Substitutions in an antibody Fv against an Erythrobacteraceae protein

Target, a protein annotated as Integron (possibly one domain of it): MLASVWALALMAGPTTEAVPGNVPMVGRDGPEADACGGIGRVSGLYSPTGEAFLSVREEHDEYARETDRLPQGTLVWLCDAVEEWQGIVYASGEFQELGDCRVSSPVAVPEPYSGPCKSGWVLARNLQLVGG

Starting Fv: VH: EVQLLESGGGLVQPGGSLRLSCAASGFTRSELLESWVRQAPGKGLEWVSAIQLLSKKIYYADSVKGRFTISRDNSKNTLYLQMNSLRAEDTAVYYCAKNPNRREYWGQGTLVTVSS VL: DIQMTQSPSSLSASVGDRVTITCRASQSVSGLLNWYQQKPGKAPKLLIYATSILASGVPSRFSGSGSGTDFTLTISSLQPEDFATYYCQQVYNDDPWTFGQGTKVEIK

This is the structural model for those sequences.
């Protein structure tokens, strides 16, 4: 193993490899349903300083590395869940359009998300389910 | 296979109470949203209440706020709607629905009639 | 509350016709707009969510479009099984999530 190749793979982060269990699964509703079945909006953020965000984490763990920050009102796809953690898929950019993340059609079997959008884990209490 | 069964409807006088139940079977993962939607005879659909299971957030239409209470028994996988202070305008078929944003499932409805 | 107004309230059409139903919101709903089909004596069925995304199992002759406050459901070639009442629903506001009054489609 060349140290440069090994170090690059580790330092490249999410563009080279996702750790199993870190990437939200899609397709858990079966092959006849869309890969992600829900849409959520970031909500309920407390902002004593006037700036609040929802931390997106790489694992469903409060101590996991924060990979992104989403402002109130951000729309996300709801693709997986573990306890109080919601797996999400979302377009880059701050607002309003869900983006084509290739999760609105079925997949044959449940699989980790591998489409063009970002993914991660957030606390479900800060998401309002859109649609009902 | 998912199946929803509503129960608890019937005839009740104004000011009375009823509790509706929606028993679900065949779900293999947490639902995102569970809802009550009603339809008065010959009229359109009216959303009534919803509960978001992971966050436990609860929502009510203004027309029922303070009179109706949505709740869930996770061990029985059953959704409830407690309806108090019933009025003639609450007369409707009440549907439960799960995951209404995508491939969603609806029960067949239970009729509530509020009449003197 | 966000008011949803559908047009027309009813229409008659022949098999094969292109049918267009509109839905207007009293304020922007950020594309969070669903369409439902309901046949007599049956529960509603989701056709389209998020303005234009076809629900699984729904025939491709159904399509949705729109933005801001104005939304359209289109049936490109009406079939006998499409006789039903159609409802739009906004899911933007926390509560209430409101339906339009419905559009009844009758086969001529």
């Amino acid at each position: 193993m060349l140290a440069s190749v090994w170090a690059l793979a580790l330092m490249a982060g999410p563009t080279t490899e996702a750790v199993p269990g870190n990437v939200p699964m899609v397709g858990r509703d079966g092959p006849e349903a869309d890969a992600c079945g829900g849409i959520g909006r970031v909500s309920g953020l407390y902002s004593p300083t006037g700036e609040a965000f929802l931390s997106v984490r790489e694992e469903h763990d409060e101590y996991a590395r924060e990979t992104d920050r989403l402002p109130q009102g951000t729309l996300v796809w709801l693709c997986d869940a573990v306890e109080e953690w919601q797996g999400i898929v979302y377009a880059s950019g701050e607002f309003q359009e869900l983006g084509d993340c290739r999760v609105s059609s079925p997949v044959a079997v449940p699989e980790p998300y591998s489409g063009p959008c970002k993914s991660g884990w957030v606390l479900a209490r800060n998401l309002q389910l859109v649609g009902g | 296979e998912v199946q929803l069964l509503e129960s608890g409807g019937g005839l009740v006088q104004p000011g009375g109470s009823l509790r509706l139940s929606c028993a679900a079977s065949g779900f293999t993962r947490s639902e995102l949203l569970e809802s009550w939607v009603r339809q008065a005879p010959g009229k359109g659909l009216e959303w009534v209440s919803a509960i978001q299971l992971l966050s436990k957030k609860i929502y009510y239409a203004d027309s029922v706020k303070g009179r109706f209470t949505i709740s869930r028994d996770n061990s029985k996988n059953t959704l409830y709607l407690q309806m108090n202070s019933l009025r003639a305008e609450d007369t409707a078929v009440y549907y439960c629905a799960k995951n209404p944003n995508r491939r969603e499932y609806w029960g067949q409805g239970t009729l509530v009639t509020v009449s003197s | 509350d966000i008011q949803m107004t559908q047009s027309p309230s009813s229409l008659s059409a022949s098999v094969g016709d292109r049918v267009t139903i509109t839905c207007r919101a009293s304020q922007s709903v950020s594309g969070l707009l669903n369409w439902y089909q309901q046949k007599p004596g049956k529960a509603p069925k989701l056709l389209i969510y998020a303005t234009s995304i076809l629900a699984s199992g729904v025939p491709s002759r159904f399509s949705g479009s729109g933005s801001g406050t104005d939304f359209t459901l289109t049936i490109s070639s009406l079939q006998p099984e499409d006789f039903a009442t159609y409802y739009c629903q906004q899911v933007y506001n926390d509560d209430p999530w409101t339906f339009g009054q419905g559009t009844k489609v009758e086969i001529k």

The site spans target strands carrying G37–R41, L75–A81, Q86 and L127–G131, plus neighboring loops that include D29, E32–D34, S43, A124 and R125. Antibody residues are marked VH or VL, unmarked residues belong to the target, and numbering is sequential along each chain. All structures and binding effects here are a model's predictions, not measurements. Each candidate is built on the baseline, the best design so far, and compared with it.

1. VL S56, in CDR-L2, hydrogen-bonds to D34 and to the backbone of E32 and D34. What does VL S56L do to predicted binding?

Result: It stays about the same, and the baseline stands. Leucine gives up the hydrogen bonds and rests against P106. Either those bonds are worth little or the new packing offsets them.

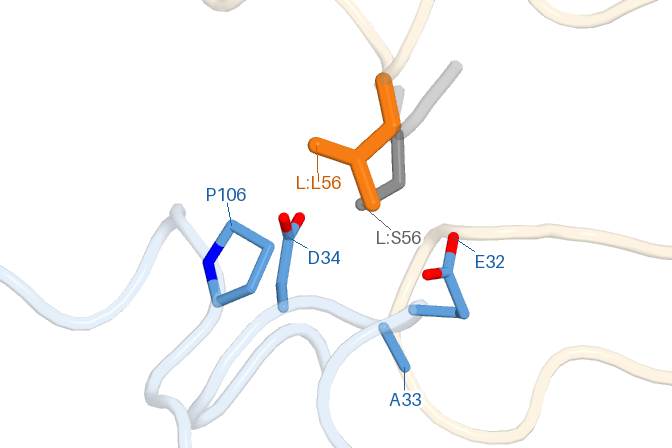
VL S56L near E32, D34 and P106, with the old side chain gray, the new one orange and target residues blue. In every panel, a dashed line is a polar contact in that particular model; only those that persist from model to model count as bonds in the text.

2. VH S55, in CDR-H2, lies against R125. How does VH S55N compare?

Result: Predicted binding is stronger, and this becomes the baseline. Asparagine keeps the R125 contact and hydrogen-bonds to the L127 backbone. The pose shifts, bringing VH L54 onto L78 and L127, while VH Q52 and VH K57 each lose a hydrogen bond to the target backbone. The longer amide probably helps seat the loop against the strand.

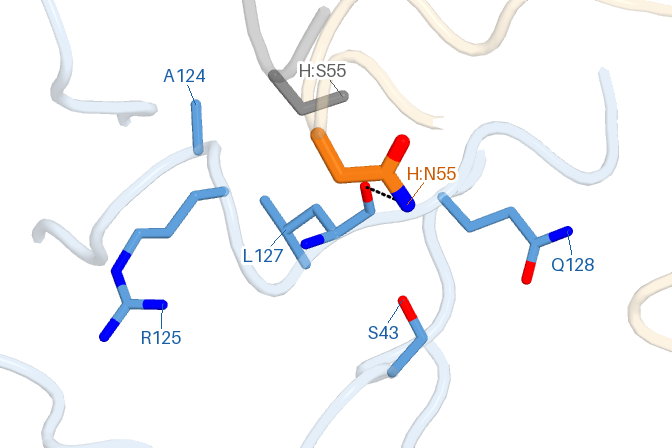
VH S55N with S43, R125 and L127.

3. VH N55 now touches R125 and bonds to the L127 backbone. What follows from VH N55D, which keeps the shape but adds a negative charge?

Result: Predicted affinity is much lower, so asparagine stays. Aspartate still touches R125 but forms no salt bridge. The L127 bond disappears, the pose moves, and VH L54 leaves L78 and L127. The likely reason is that the position benefits from a hydrogen-bond donor, which aspartate's side chain lacks.

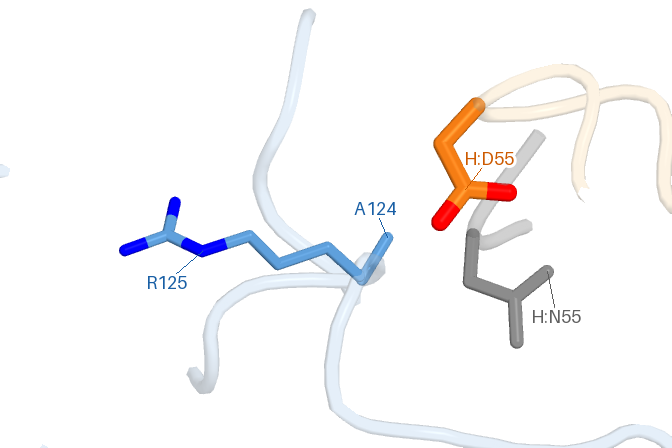
VH N55D beside A124 and R125, with the old binder laid onto the new pose.

4. VH L54 contacts L78, Q86, A124 and L127, and VH N55 contacts R125 and L127. VL Y49, in the framework, meets I39, G131 and G132, while VL I53 meets W77. What happens with VH L54F, VH N55S, VL Y49F and VL I53T together?

Result: The candidate ranks far lower and is dropped. The model cannot place it reliably, so there are no new contacts to read. Returning to serine undoes an earlier gain, but the loss cannot be divided among the four substitutions.

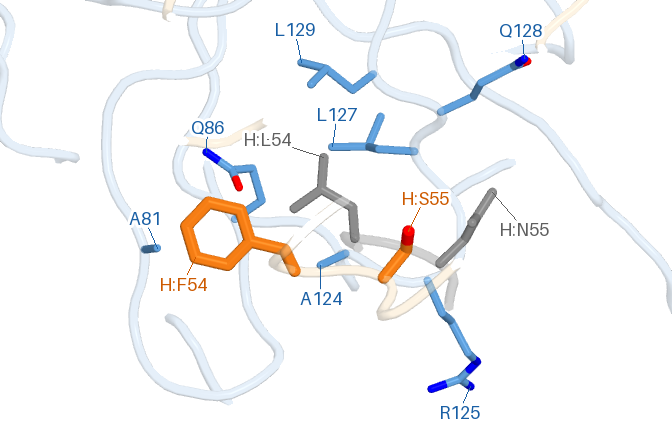
VH L54F and VH N55S with Q86, A124, R125 and L127.

5. VL V91, in CDR-L3, sits against V130 and bonds to R41 through its backbone. How does the slightly larger side chain of VL V91I fare?

Result: Predicted binding is weaker, and valine is kept. Isoleucine makes the same contacts, so they do not explain the loss. The space beside V130 may be too tight for another carbon.

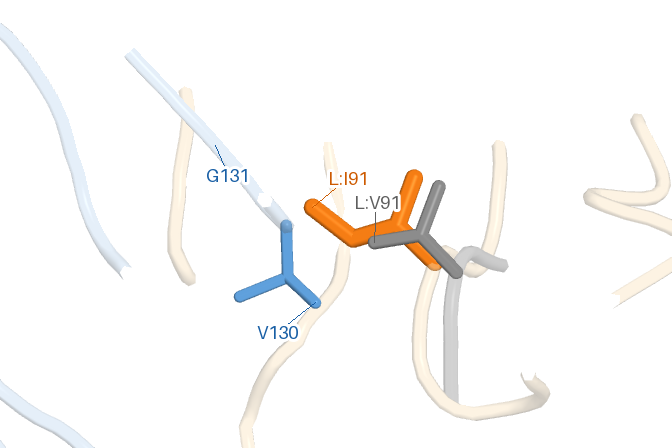
VL V91I next to V130 and G131.

6. VL Y92, also in CDR-L3, uses its backbone to hydrogen-bond to R41. What is the effect of VL Y92H?

Result: Predicted affinity is higher, and histidine joins the baseline. The R41 bond persists, and elsewhere VH N55 gains a hydrogen bond to S43. With no new contact from histidine itself, the benefit may be indirect.

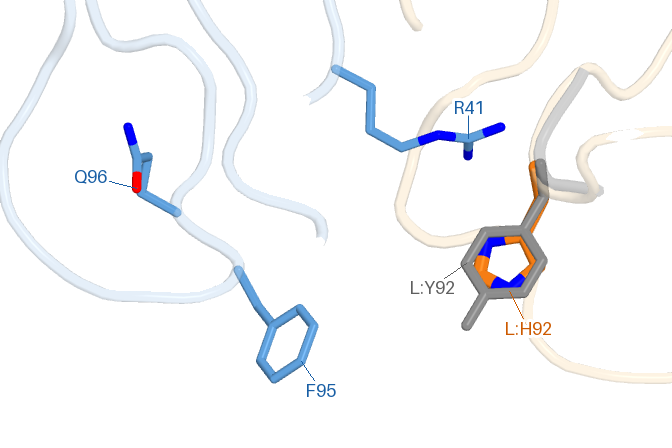
VL Y92H near R41, F95 and Q96.

7. VH L32 and VH L33, in CDR-H1, both press on L129. VH L54 touches Q86, A124 and L127, and VL Y49 touches I39, W77, G131 and G132. Where does combining VH L32G, VH L33V, VH L54Y and VL Y49F lead?

Result: It ranks far below the baseline, which is unchanged, and no dependable structure emerges. Shrinking both leucines could strip cover from L129, and tyrosine could crowd the recess that VH L54 occupies, but neither idea is tested alone.

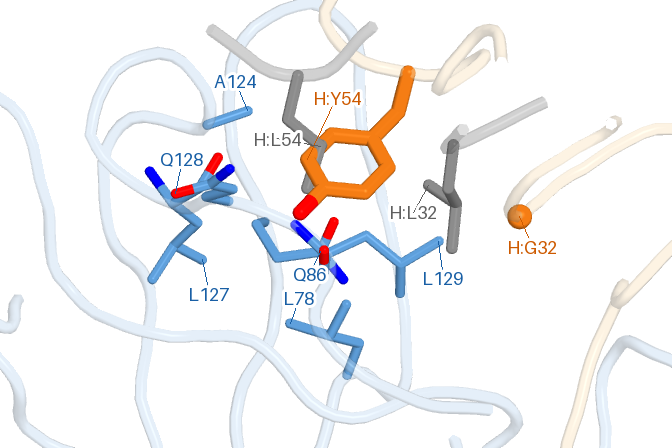
VH L54Y and VH L32G with L78, A124, L127 and L129.

8. VH Q52, in CDR-H2, lies along Q128 and hydrogen-bonds to the L129 backbone. How does VH Q52D change things?

Result: Predicted binding is much weaker, so glutamine remains. Aspartate still bonds to the L129 backbone, but it packs against L129 instead of Q128, and the pose shifts. A shorter, charged side chain is probably costly to bury by this hydrophobic strand.

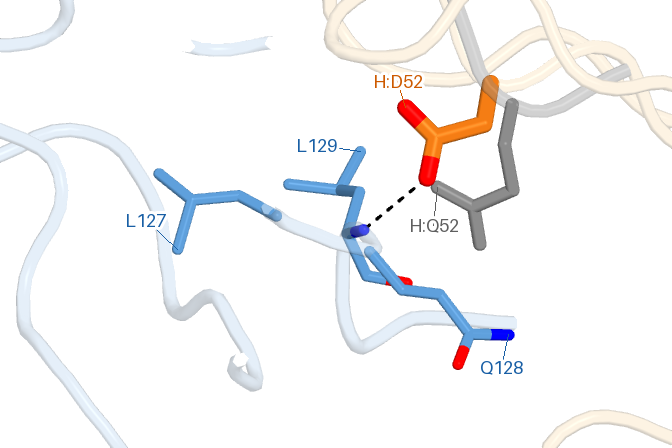
VH Q52D beside L127, Q128 and L129.

9. In CDR-H1, VH R29 forms a salt bridge with D29 and VH S30 has no stable contact. In CDR-H3, VH N101 grazes D29, while VH R102 forms another salt bridge with it and touches G37. What comes of VH R29F, VH S30R, VH N101S and VH R102G together?

Result: The candidate ranks higher, and all four substitutions enter the baseline. VH F29 only brushes D29, but VH S101 hydrogen-bonds to it. VH R30 reaches A81 and bonds to Q86, and VH G102 pairs backbone to backbone with G37, as VH N55 now does with L127. Glycine may let CDR-H3 approach more closely, though no substitution can be credited alone. Both D29 salt bridges appear dispensable in this combination.

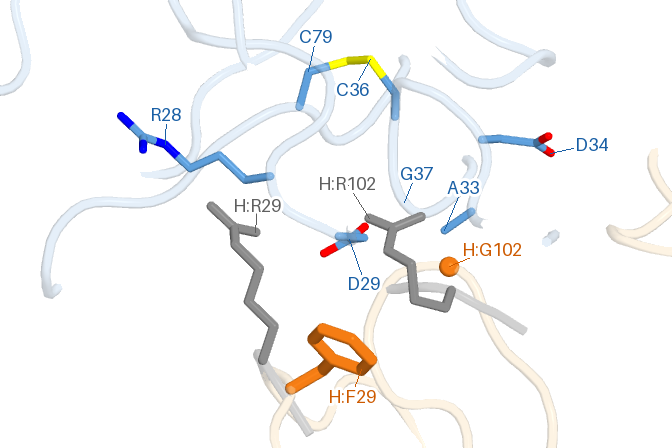
VH R102G and VH R29F with R28, D29 and G37.

10. VH L54 nestles among L78, A124 and L127. What does VH L54V do?

Result: Predicted affinity falls sharply, and leucine is retained. Valine only skims those residues and Q86, and neighboring VH N55 loses its bonds to S43 and L127. Valine seems too short to fill the recess, so being hydrophobic is not enough.

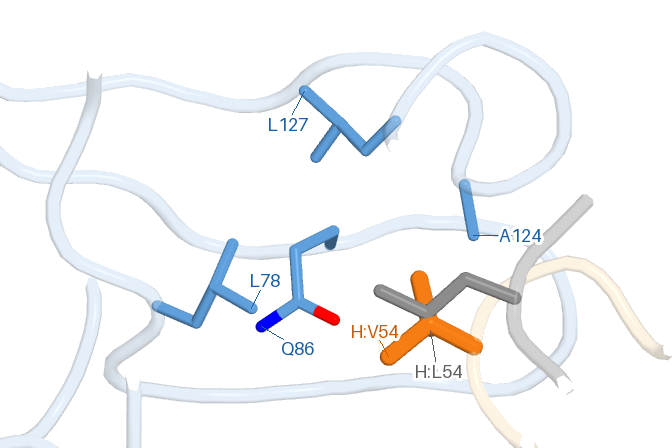
VH L54V with L78, Q86, A124 and L127.

11. VH K57, in CDR-H2, makes only glancing contact with G44. How does VH K57L rank?

Result: It ranks far lower, and lysine stays. Leucine hardly reaches R125 and L127. Farther away, VH R30 leaves A81 and Q86 for the like-charged R28, and VH L32 loses L129. Lysine's own contact does not explain so large an effect; it may help position the VH loops.

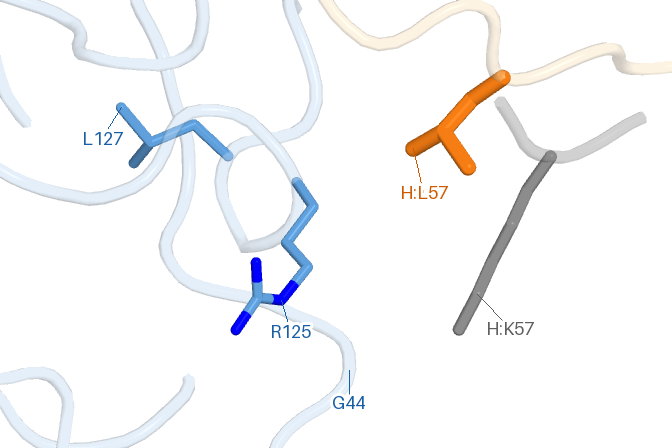
VH K57L near G44, R125 and L127.

12. VH F29 brushes D29, VH L33 touches L129, VH Q52 contacts Q128 and the L129 backbone, and VL H92 bonds to R41. What is predicted for VH F29L, VH L33Q, VH Q52R and VL H92W combined?

Result: Predicted binding is far weaker, and the baseline holds. Three of the new residues keep their predecessors' contacts, but VH R52 loses the L129 backbone bond. That loss and a polar VH Q33 against L129 are plausible causes, though neither is isolated.

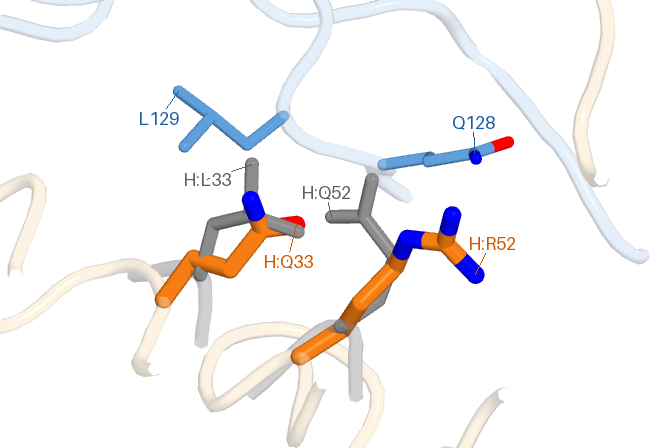
VH Q52R and VH L33Q with Q128 and L129.

13. VH R30 touches A81 and bonds to Q86. VL S30 has no lasting contact, and VL A50 and VL L54 graze I39 and D34, respectively. How do VH R30M, VL S30T, VL A50M and VL L54K perform together?

Result: Predicted affinity is essentially unchanged, and none is adopted. VH M30 lies on L78, C79 and D80, with a backbone bond to D29. VL M50 reaches I39 and L75, while VL T30 and VL K54 make no consistent contact. The added packing may be offset by hydrogen bonds lost from VH R30, VH N55 and VL N93.

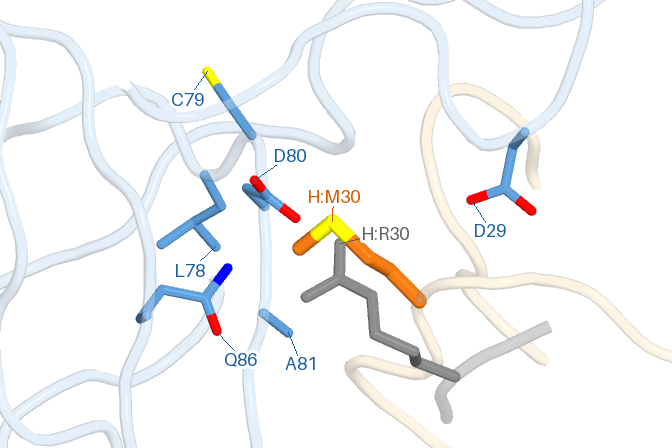
VH R30M with D29, L78, C79, D80 and Q86.

14. The baseline still has VH R30 against A81 and Q86. What does VH R30M do alone?

Result: It ranks about level, so arginine stays. Methionine packs against L78, D80 and A81, and VH F29 gains contacts nearby, while VH N55 and VL N93 again lose hydrogen bonds. Packing can apparently stand in for these polar contacts, and the three VL substitutions in candidate 13 seem to have little net effect.

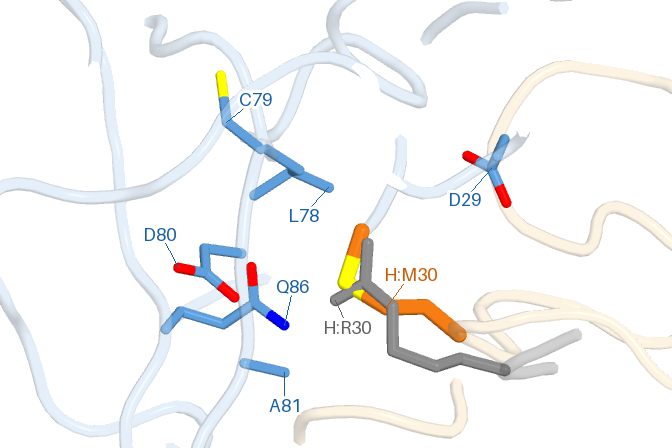
VH R30M with L78, D80, A81 and Q86.

The best design overall is candidate 9, carrying VH R29F, VH S30R, VH S55N, VH N101S, VH R102G and VL Y92H. It ranks far higher than the starting Fv, and its interface is predicted with confidence.

Final Fv: VH: EVQLLESGGGLVQPGGSLRLSCAASGFTFRELLESWVRQAPGKGLEWVSAIQLLNKKIYYADSVKGRFTISRDNSKNTLYLQMNSLRAEDTAVYYCAKNPSGREYWGQGTLVTVSS VL: DIQMTQSPSSLSASVGDRVTITCRASQSVSGLLNWYQQKPGKAPKLLIYATSILASGVPSRFSGSGSGTDFTLTISSLQPEDFATYYCQQVHNDDPWTFGQGTKVEIK

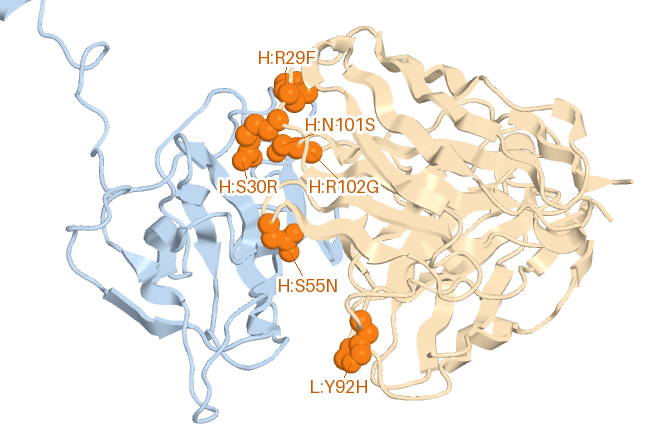
The whole final complex, with the target pale blue, the binder pale orange and side chains that differ from the start as orange spheres.

The predictions favor a binder that closely follows the L127–G131 strand. In CDR-H2 they favor neutral amides, VH Q52 and VH N55, bonding to its backbone, with VH L54 filling the recess among L78, A124 and L127 and lysine kept at VH 57. In CDR-L3 they prefer valine at VL 91 against V130 and histidine over tyrosine at VL 92.

The best design also covers L129 with VH L32 and VH L33, lays VL Y49 across I39 and W77, and holds R41 with CDR-L3 backbone bonds and a VL D94 salt bridge, although no single substitution tests these contacts. The small VH S101 and VH G102 are favored as part of a group. VH 30 tolerates arginine or methionine, and VL 56 serine or leucine. The predictions argue against aspartate at VH 52 or 55, shortening VH 54 to valine, leucine at VH 57 and enlarging VL 91 to isoleucine.